# Nanobody variants against an Alba-like protein

The target is the DNA/RNA-binding protein Alba-like domain-containing protein from the TACK group.

Target sequence: MFDAKMIEKTIDYTVEKFLITNEPVMELAMNVLEVLNKIGKITIKGKDESCPATVSVANIITQNVLNGTTKTDKISLSSEISDDGRMISTIEIIITKISN

Starting nanobody, numbered sequentially along the chain: QVQLVESGGALVQPGGSLRLSCAASGFTDSITTMRWYRQAPGKEREWVAAILPVYGFITYEDSVKGRFTISRDDARNTVYLQMNSLKPEDTAVYYCAATLAEGVRSPRYSSSDYHWGQGTQVTVSS

Co-folded model of the target and the binder:
């Protein structure tokens, strides 16, 4: 009797974070662009000494490669306790494609 | 299934030039990005260059910028790496790698999600 069309909730809220590491900034930018091309939205996150690179990656994408076709939805500054017990700074940047 | 075959590696003198090729076969329509890596003896594999055709985006690692040029020939499903002004430190096995659209399922994908060629040896020696 349960062959009736099932209404399946579309879960579209999951925003997975792309962790910015110490690889070259342009290589990281390429990887972020691949996700944006396929998914249309990405959160990039940097911790401690990776925070400047996170900003650089966002700027390369929004102000250079995809200027006018992406936007920064949100920038979040926060802190965490690292594995060694230090308080470290974090930055999260949400980037979304505007067109298509 | 995608297969990548590198060719063009050789022994050259410092200051010389080589052009490497990476020919793709199989389901090449799903390829989104092509990359070149290299691995010198006793060192970790390092990124050299990448091309993302959908945005016309090309980028290089700093030590090769101005000397190496990545390009592609869509008709042949082939990506090239033109290497000029070669130096002994450019000696390595060069690998091409491809990202397929279905491999980009999460923002946390990595090089383990790439399809890799088997490599071609470049030796720069006097």
């Amino acid at each position: 009797m349960f062959d009736a069309k099932m209404i399946e909730k579309t879960i579209d809220y999951t925003v997975e974070k792309f962790l910015i590491t110490n690889e070259p900034v342009m290589e990281l930018a390429m990887n972020v662009l691949e996700v944006l091309n396929k998914i249309g939205k990405i959160t990039i996150k940097g911790k401690d000494e990776s925070c400047p690179a996170t900003v650089s990656v966002a700027n390369i994408i929004t102000q250079n490669v995809l200027n006018g076709t992406t936007k920064t939805d949100k920038i979040s500054l926060s802190s965490e306790i690292s594995d060694d017990g230090r308080m470290i700074s974090t930055i999260e940047i949400i980037i979304t494609k505007i067109s298509n | 299934q995608v297969q990548l075959v590198e060719s063009g590696g050789a022994l050259v003198q410092p200051g010389g030039s080589l052009r490497l090729s990476c020919a793709a076969s199989g389901f090449t329509d799903s390829i989104t990005t092509m990359r070149w890596y290299r691995q010198a003896p006793g060192k970790e594999r390092e990124w050299v260059a990448a091309i993302l055709p959908v945005y016309g985006f090309i980028t290089y690692e700093d030590s090769v910028k101005g000397r190496f040029t990545i390009s592609r020939d869509d008709a042949r499903n082939t990506v090239y790496l033109q290497m000029n002004s070669l130096k002994p430190e450019d000696t390595a096995v060069y690998y091409c790698a491809a990202t397929l659209a279905e491999g980009v399922r999460s923002p946390r994908y990595s090089s383990s999600d790439y399809h890799w060629g088997q490599g071609t040896q470049v030796t720069v020696s006097s």

All structures and binding effects here are inferred by computation, not observed in experiments.

## S106→A and Y109→F

In the binder's CDR3 loop, S106 hydrogen-bonds to target E16, while Y109 hydrogen-bonds to target N31 and E34 and rests against V35. Would removing both hydroxyls with S106→A and Y109→F hurt the predicted grip?

Result: No, it is predicted to improve, and this variant becomes the parent sequence. F109 lies against target F18, N31 and E34, and binder T32 gains a hydrogen bond to E34. Nonpolar packing may suit this patch, though neither swap is tested alone.

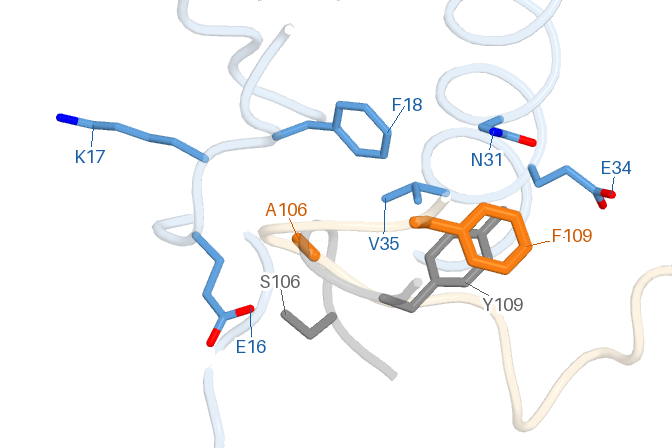
S106→A and Y109→F, with old side chains gray, new ones orange, and target residues including E16, F18, N31 and E34 blue. The close-ups each come from a single predicted structure, whose polar contacts are dashed; some don't hold up in repeat predictions, and the text doesn't count them.

## T32→V, L52→I and R105→Y

Binder T32 in CDR1 hydrogen-bonds to target E34, L52 in CDR2 covers target M30 and L33, and R105 in CDR3 grazes target V35. After T32→V, L52→I and R105→Y, does the modelled binder attach better?

Result: No, it is predicted to attach far less well, with no reliable placement on the target. Valine cannot make threonine's side-chain hydrogen bond, but any of these swaps could be responsible.

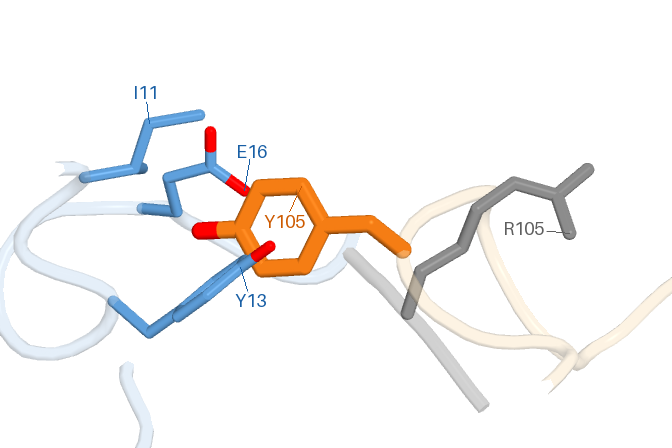
R105→Y, overlaid on the parent's pose, with target I11, Y13 and E16.

## T99→R and Y114→Q

In CDR3, T99 packs against and hydrogen-bonds to target E34, and Y114 hydrogen-bonds to target N31. If built, would the variant with T99→R and Y114→Q be expected to outbind the parent sequence?

Result: Probably not; its predicted binding falls far short, and no convincing complex emerges. Arginine may crowd threonine's small site, and glutamine gives up a potentially useful ring.

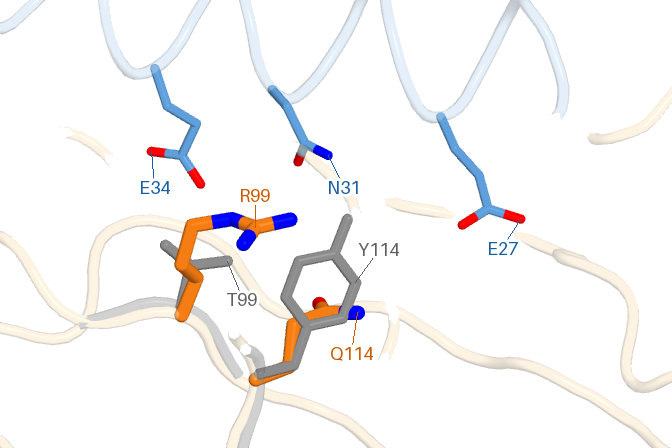
T99→R and Y114→Q, overlaid on the parent's pose, with target E27, N31 and E34.

## V104→I, R108→G and Y114→F

In CDR3, V104 nestles against target E34, V35 and K38, R108 skims target T21, and Y114 hydrogen-bonds to target N31. Would V104→I, R108→G and Y114→F weaken predicted binding?

Result: No, computed binding holds about steady, and the parent sequence stays. I104 keeps valine's contacts, G108 has no lasting partner, and F114 only brushes target N31. The binder's R108 side chain and Y114 hydroxyl seem dispensable, although opposing effects could cancel.

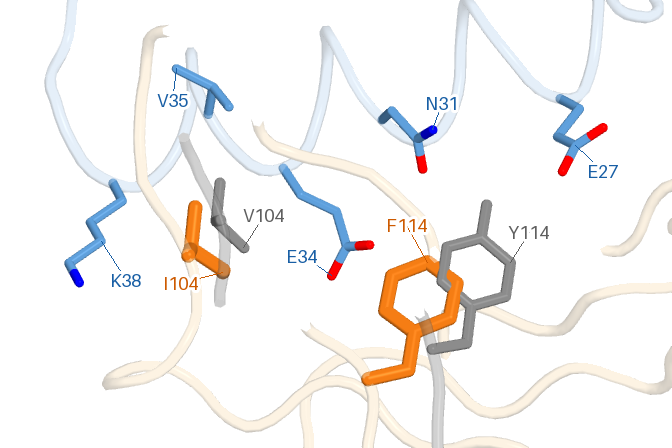
V104→I and Y114→F with target E27, N31, E34, V35 and K38.

## R35→K

Binder R35, in CDR1, hydrogen-bonds to target N31 and forms a salt bridge with target E34. After R35→K, which keeps the charge, is the binder predicted to attach better?

Result: No, modelled attachment is far poorer, without a dependable pose. Charge alone seems insufficient: arginine's broad guanidinium group can reach several partners in a way that lysine's shorter side chain may not.

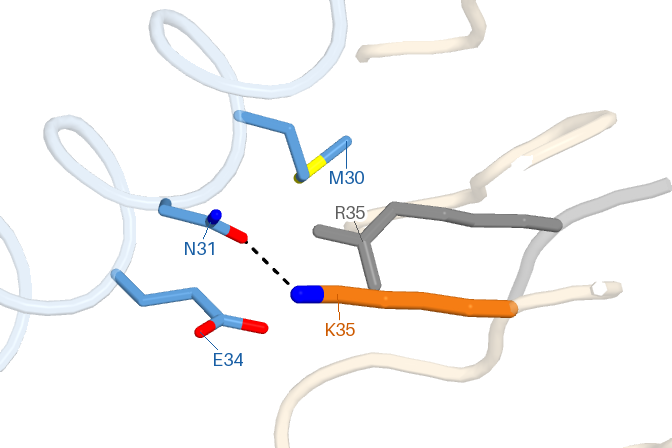
R35→K with target M30, N31 and E34.

## R35→I

R35→I replaces the same polar partner of target N31 and E34 with a branched hydrocarbon. Would this variant beat the parent sequence in predicted binding?

Result: Probably not; it is computed to fall far behind, and its placement is uncertain. Isoleucine has neither arginine's reach nor its hydrogen-bond donors, which plausibly explains the loss.

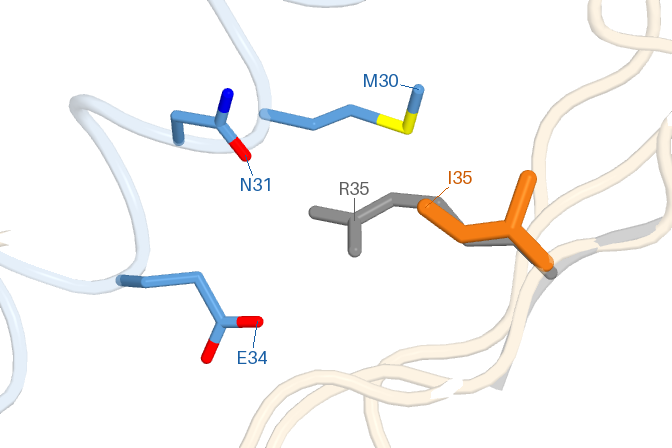
R35→I, overlaid on the parent's pose, with target M30, N31 and E34.

## R35→S, V54→Y and A106→E

Binder R35 links target N31 and E34, V54 in CDR2 grazes target N37, and A106 lightly touches target E16 and K17. Would R35→S, V54→Y and A106→E hurt the modelled grip?

Result: Yes, predicted binding weakens sharply, leaving no trustworthy pose. Losing R35 may be enough, given the single swaps there, so little can be concluded about the other changes.

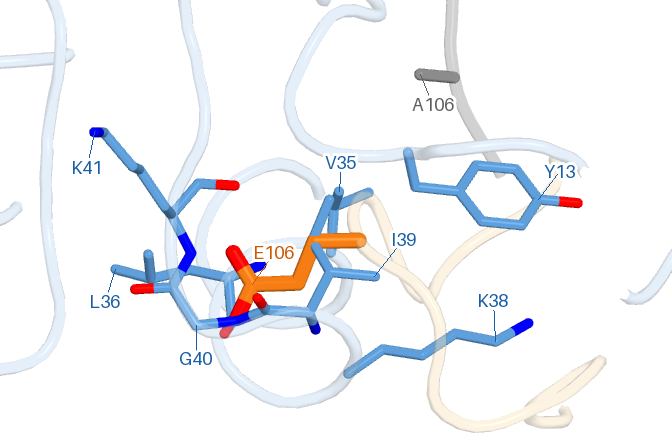
A106→E, overlaid on the parent's pose, with target residues including Y13, V35, K38 and I39.

## S110→I

S110, in CDR3, makes only glancing contact with target E23 and N31. Is the binder expected to attach better after S110→I?

Result: No, predicted attachment is about as before, and the swap is not kept. I110 finds no steady partner, suggesting that this position lies at the margin, where extra hydrophobic bulk has little to cover.

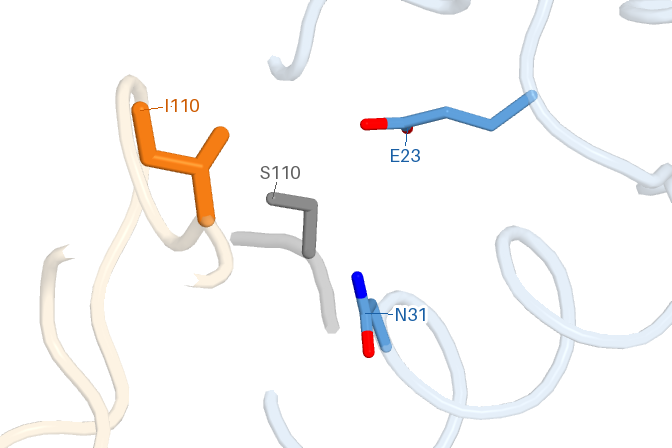
S110→I with target E23 and N31.

## T33→Y and P107→W

T33 in CDR1 hydrogen-bonds to target E34, and P107 in CDR3 shares a backbone hydrogen bond with target L19. Would a variant carrying T33→Y and P107→W be expected to outbind the parent sequence?

Result: Probably not; it falls far short in the prediction, with no clear binding arrangement. Either large aromatic side chain could overfill a site that holds a compact residue.

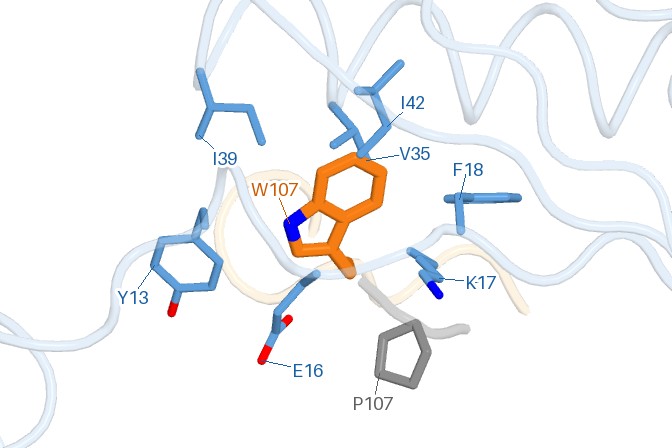
P107→W, overlaid on the parent's pose, with target residues including E16, F18, V35 and I42.

## V104→G and R105→K

Binder V104 packs against target E34, V35 and K38, with a backbone hydrogen bond to K38, while its neighbour R105 skims target V35. Would V104→G and R105→K loosen the predicted grip?

Result: Yes, computed binding weakens. The pose shifts, G104 makes no steady contact, K105 only grazes target K38, and binder A101 loses its bond to K38. Valine probably helps seat CDR3, although its removal is not tested alone.

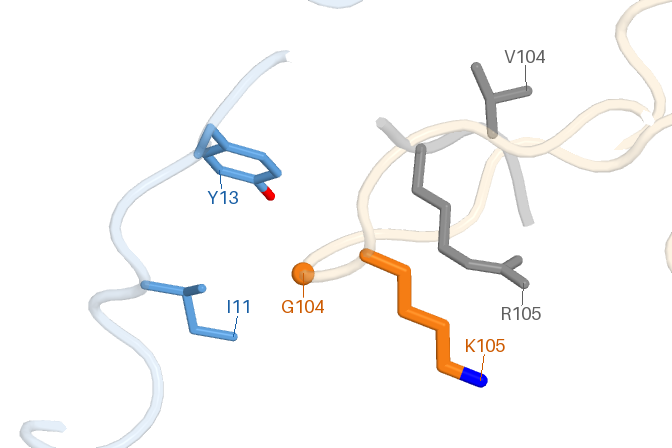
V104→G and R105→K, with the parent overlaid on the new pose, and target I11 and Y13.

## T33→Q and R35→H

In CDR1, T33 and R35 both engage target E34, and R35 also reaches target N31. After T33→Q and R35→H, does the modelled binder attach better?

Result: No, it is predicted to attach far less well and cannot be placed reliably. Histidine is shorter than arginine and mostly neutral, so it likely fails to substitute; the larger glutamine may add to the problem.

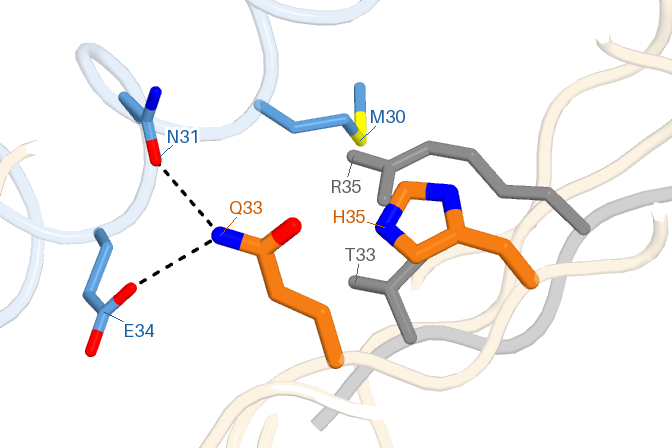
T33→Q and R35→H with target M30, N31 and E34.

## Y114→V

Y114→V removes both the ring and the hydroxyl from a CDR3 residue that hydrogen-bonds to target N31. If built, would this variant be expected to beat the parent sequence?

Result: Probably not; predicted binding falls short, and the pose is uncertain. Since phenylalanine is tolerated here alongside other swaps, the aromatic ring may matter more than the hydrogen bond.

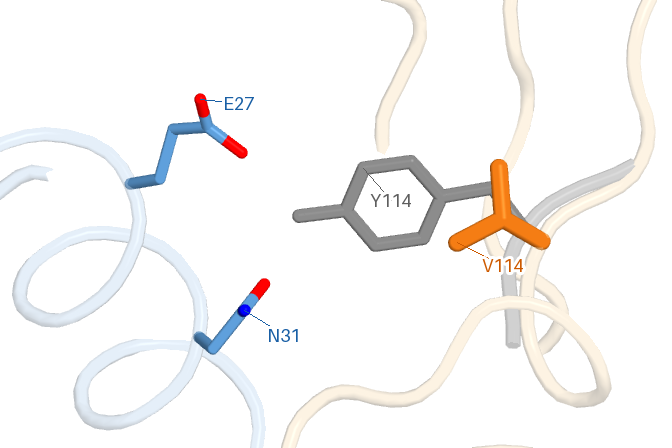
Y114→V, overlaid on the parent's pose, with target E27 and N31.

## T99→K

Binder T99 touches and hydrogen-bonds to the acidic target residue E34. Would introducing a positive charge with T99→K hurt the predicted grip?

Result: Yes, modelled binding weakens greatly, with no credible pose. As with arginine here, a long charged side chain may not fit, especially when binder R35 already pairs with target E34.

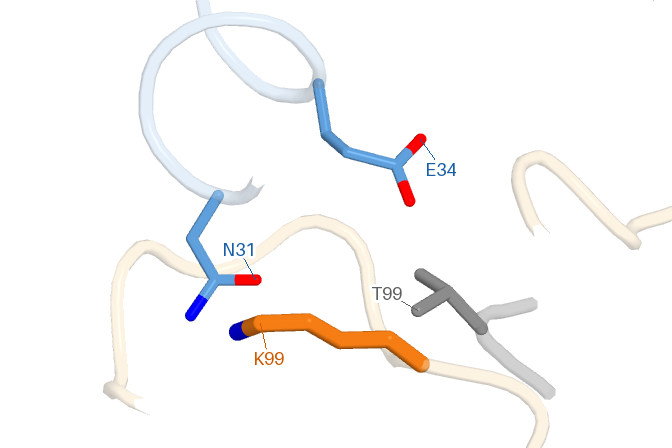
T99→K, overlaid on the parent's pose, with target N31 and E34.

## V104→G and F109→M

Binder V104 rests on target E34, V35 and K38, and binder F109 on target F18, N31 and E34. Is attachment predicted to improve after V104→G and F109→M?

Result: No, computed attachment is far weaker, and no pose is convincing. Deleting one side chain and trading a rigid ring for a flexible chain may leave CDR3 with too little support.

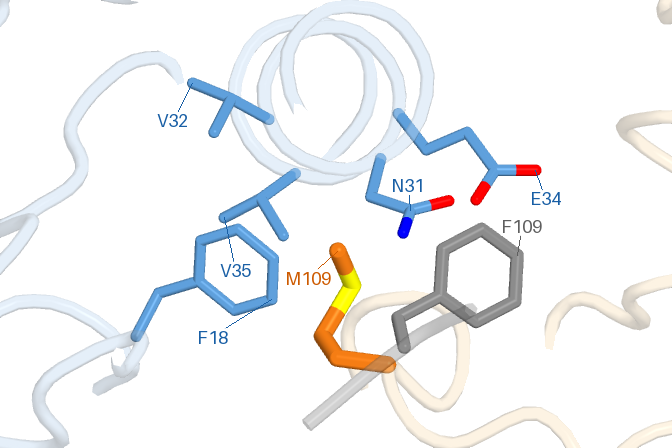
F109→M with target F18, N31, V32, E34 and V35.

## T99→I

T99→I keeps the branching of this CDR3 residue, which packs against target E34, but removes the hydroxyl that can hydrogen-bond there. Would the variant beat the parent sequence in predicted binding?

Result: Most likely, yes; it is computed to bind better and becomes the parent sequence. I99 still packs against target E34, binder R35 gains contact with target M30, and binder Y114 hydrogen-bonds to target E27. The gain comes even though E34 loses its hydrogen bond to binder T33 and its salt bridge to R35. A branched nonpolar side chain apparently fills this site better than a small polar or long charged one.

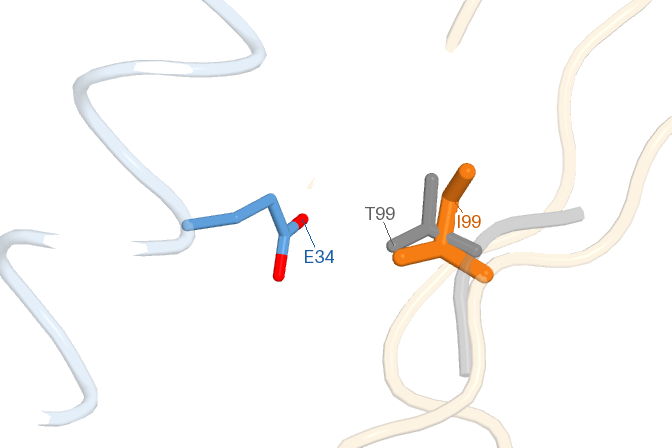
T99→I with target E34.

## T59→V, A101→V and F109→L

T59 in CDR2 brushes target M26 and M30. In CDR3, A101 makes a backbone hydrogen bond to target K38, and F109 lies against target F18 and N31. Would T59→V, A101→V and F109→L hurt the modelled grip?

Result: Yes, predicted binding drops steeply, without a reliable complex. Both variants that give up the ring at binder position 109 fare badly, suggesting that it matters, but neither isolates it.

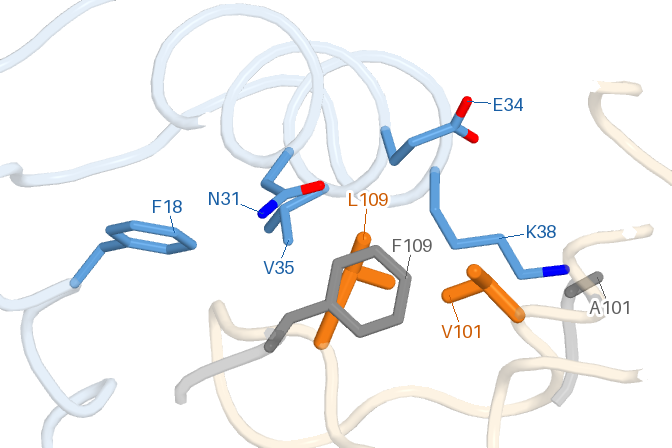
F109→L and A101→V with target F18, N31, E34, V35 and K38.

## V54→T, V104→D and R108→L

Binder V54 now leans on target N37, V104 sits against target E34, V35 and K38, and R108 grazes target L19. After V54→T, V104→D and R108→L, is the binder expected to attach better?

Result: No, it is predicted to attach far less well, and its position is unresolved. Aspartate could pair with target K38, but would also put negative charge beside acidic E34 and nonpolar V35. That mismatch is one possible cause among these swaps.

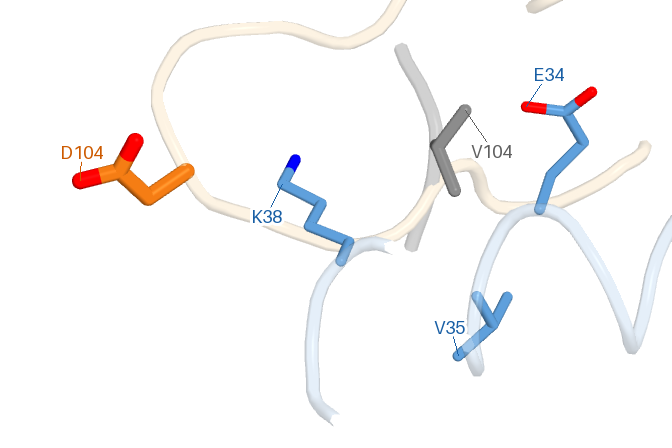
V104→D, overlaid on the parent's pose, with target E34, V35 and K38.

## P107→G

Binder P107 touches target L19 and shares a backbone hydrogen bond with it. Would the more flexible P107→G variant be expected to outbind the parent sequence?

Result: Probably not; they are predicted to be even, so the parent sequence stays. G107 makes a backbone hydrogen bond to target E16, and binder R108 engages target T21 and E23, while binder I99 and Y114 lose contacts. The gains and losses appear to balance.

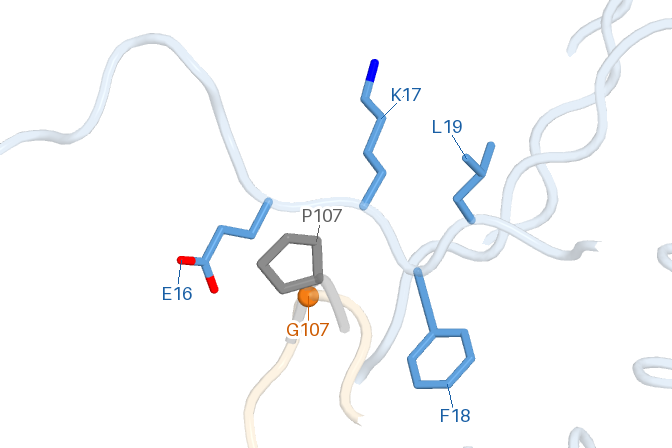
P107→G with target E16, K17, F18 and L19.

## T33→S, P107→G and S111→R

Binder T33 now only skims target E34, P107 contacts target L19, and S111 in CDR3 has no steady partner. Would T33→S, P107→G and S111→R hurt the predicted grip?

Result: No, modelled binding improves, and the swaps are kept. S33 hydrogen-bonds to target E34, G107 makes a backbone hydrogen bond to target E16, and R111 forms a salt bridge with target E27. Binder R35 also regains its salt bridge to E34. Since P107→G alone changes little, the benefit probably involves S33, R111 or the combination.

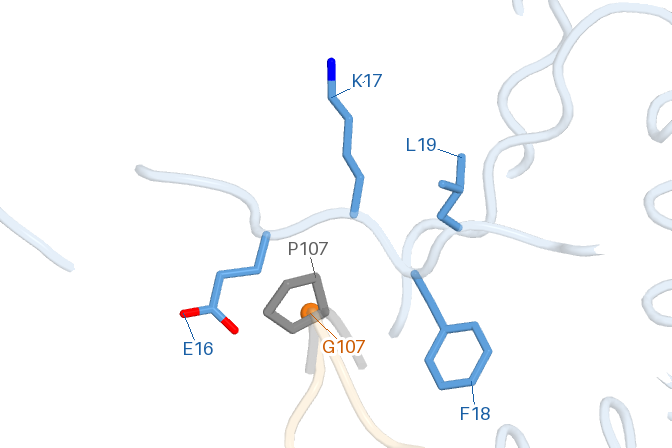
P107→G in this variant, with target E16, K17, F18 and L19.

## What this target wants from a binder

The best design carries T33→S, T99→I, S106→A, P107→G, Y109→F and S111→R. It is predicted to bind far better than the starting nanobody, with moderate confidence in the modelled interface.

Final sequence: QVQLVESGGALVQPGGSLRLSCAASGFTDSITSMRWYRQAPGKEREWVAAILPVYGFITYEDSVKGRFTISRDDARNTVYLQMNSLKPEDTAVYYCAAILAEGVRAGRFSRSDYHWGQGTQVTVSS

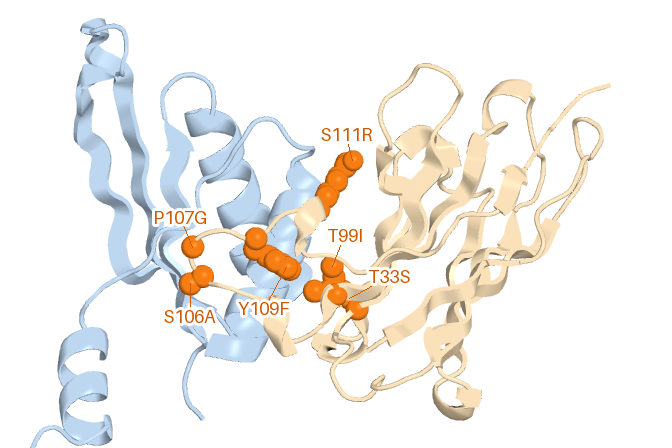
The final complex, with the target pale blue, the binder pale orange and the changed side chains as orange spheres.

The predictions favor a polar network around the target's helical residues E27, N31 and E34. Binder R35 is central, reaching both N31 and E34, and every variant that replaces it fares far worse. The binder's small hydroxyl-bearing T32 and S33 also meet E34, while its framework Y37 and CDR3 R111 meet E27.

Around this network, they favor well-fitted nonpolar side chains on the binder: isoleucine at 99, valine or isoleucine at 104, and probably aromatic rings at 109 and 114. Binder W47, L52, Y55 and F57 cover the target's hydrophobic M26, M30, L33, V65 and L66, though no single swap tests their importance. Small binder residues at 106 and 107 make backbone hydrogen bonds to the target's loop at F18 and E16, while binder positions 108 and 110 seem more forgiving.

The predictions argue against long positive side chains at binder position 99 and against even lysine in place of R35. With less certainty, because the swaps come in groups, they also disfavor bulky residues at binder positions 33 and 107, and glycine or aspartate at 104.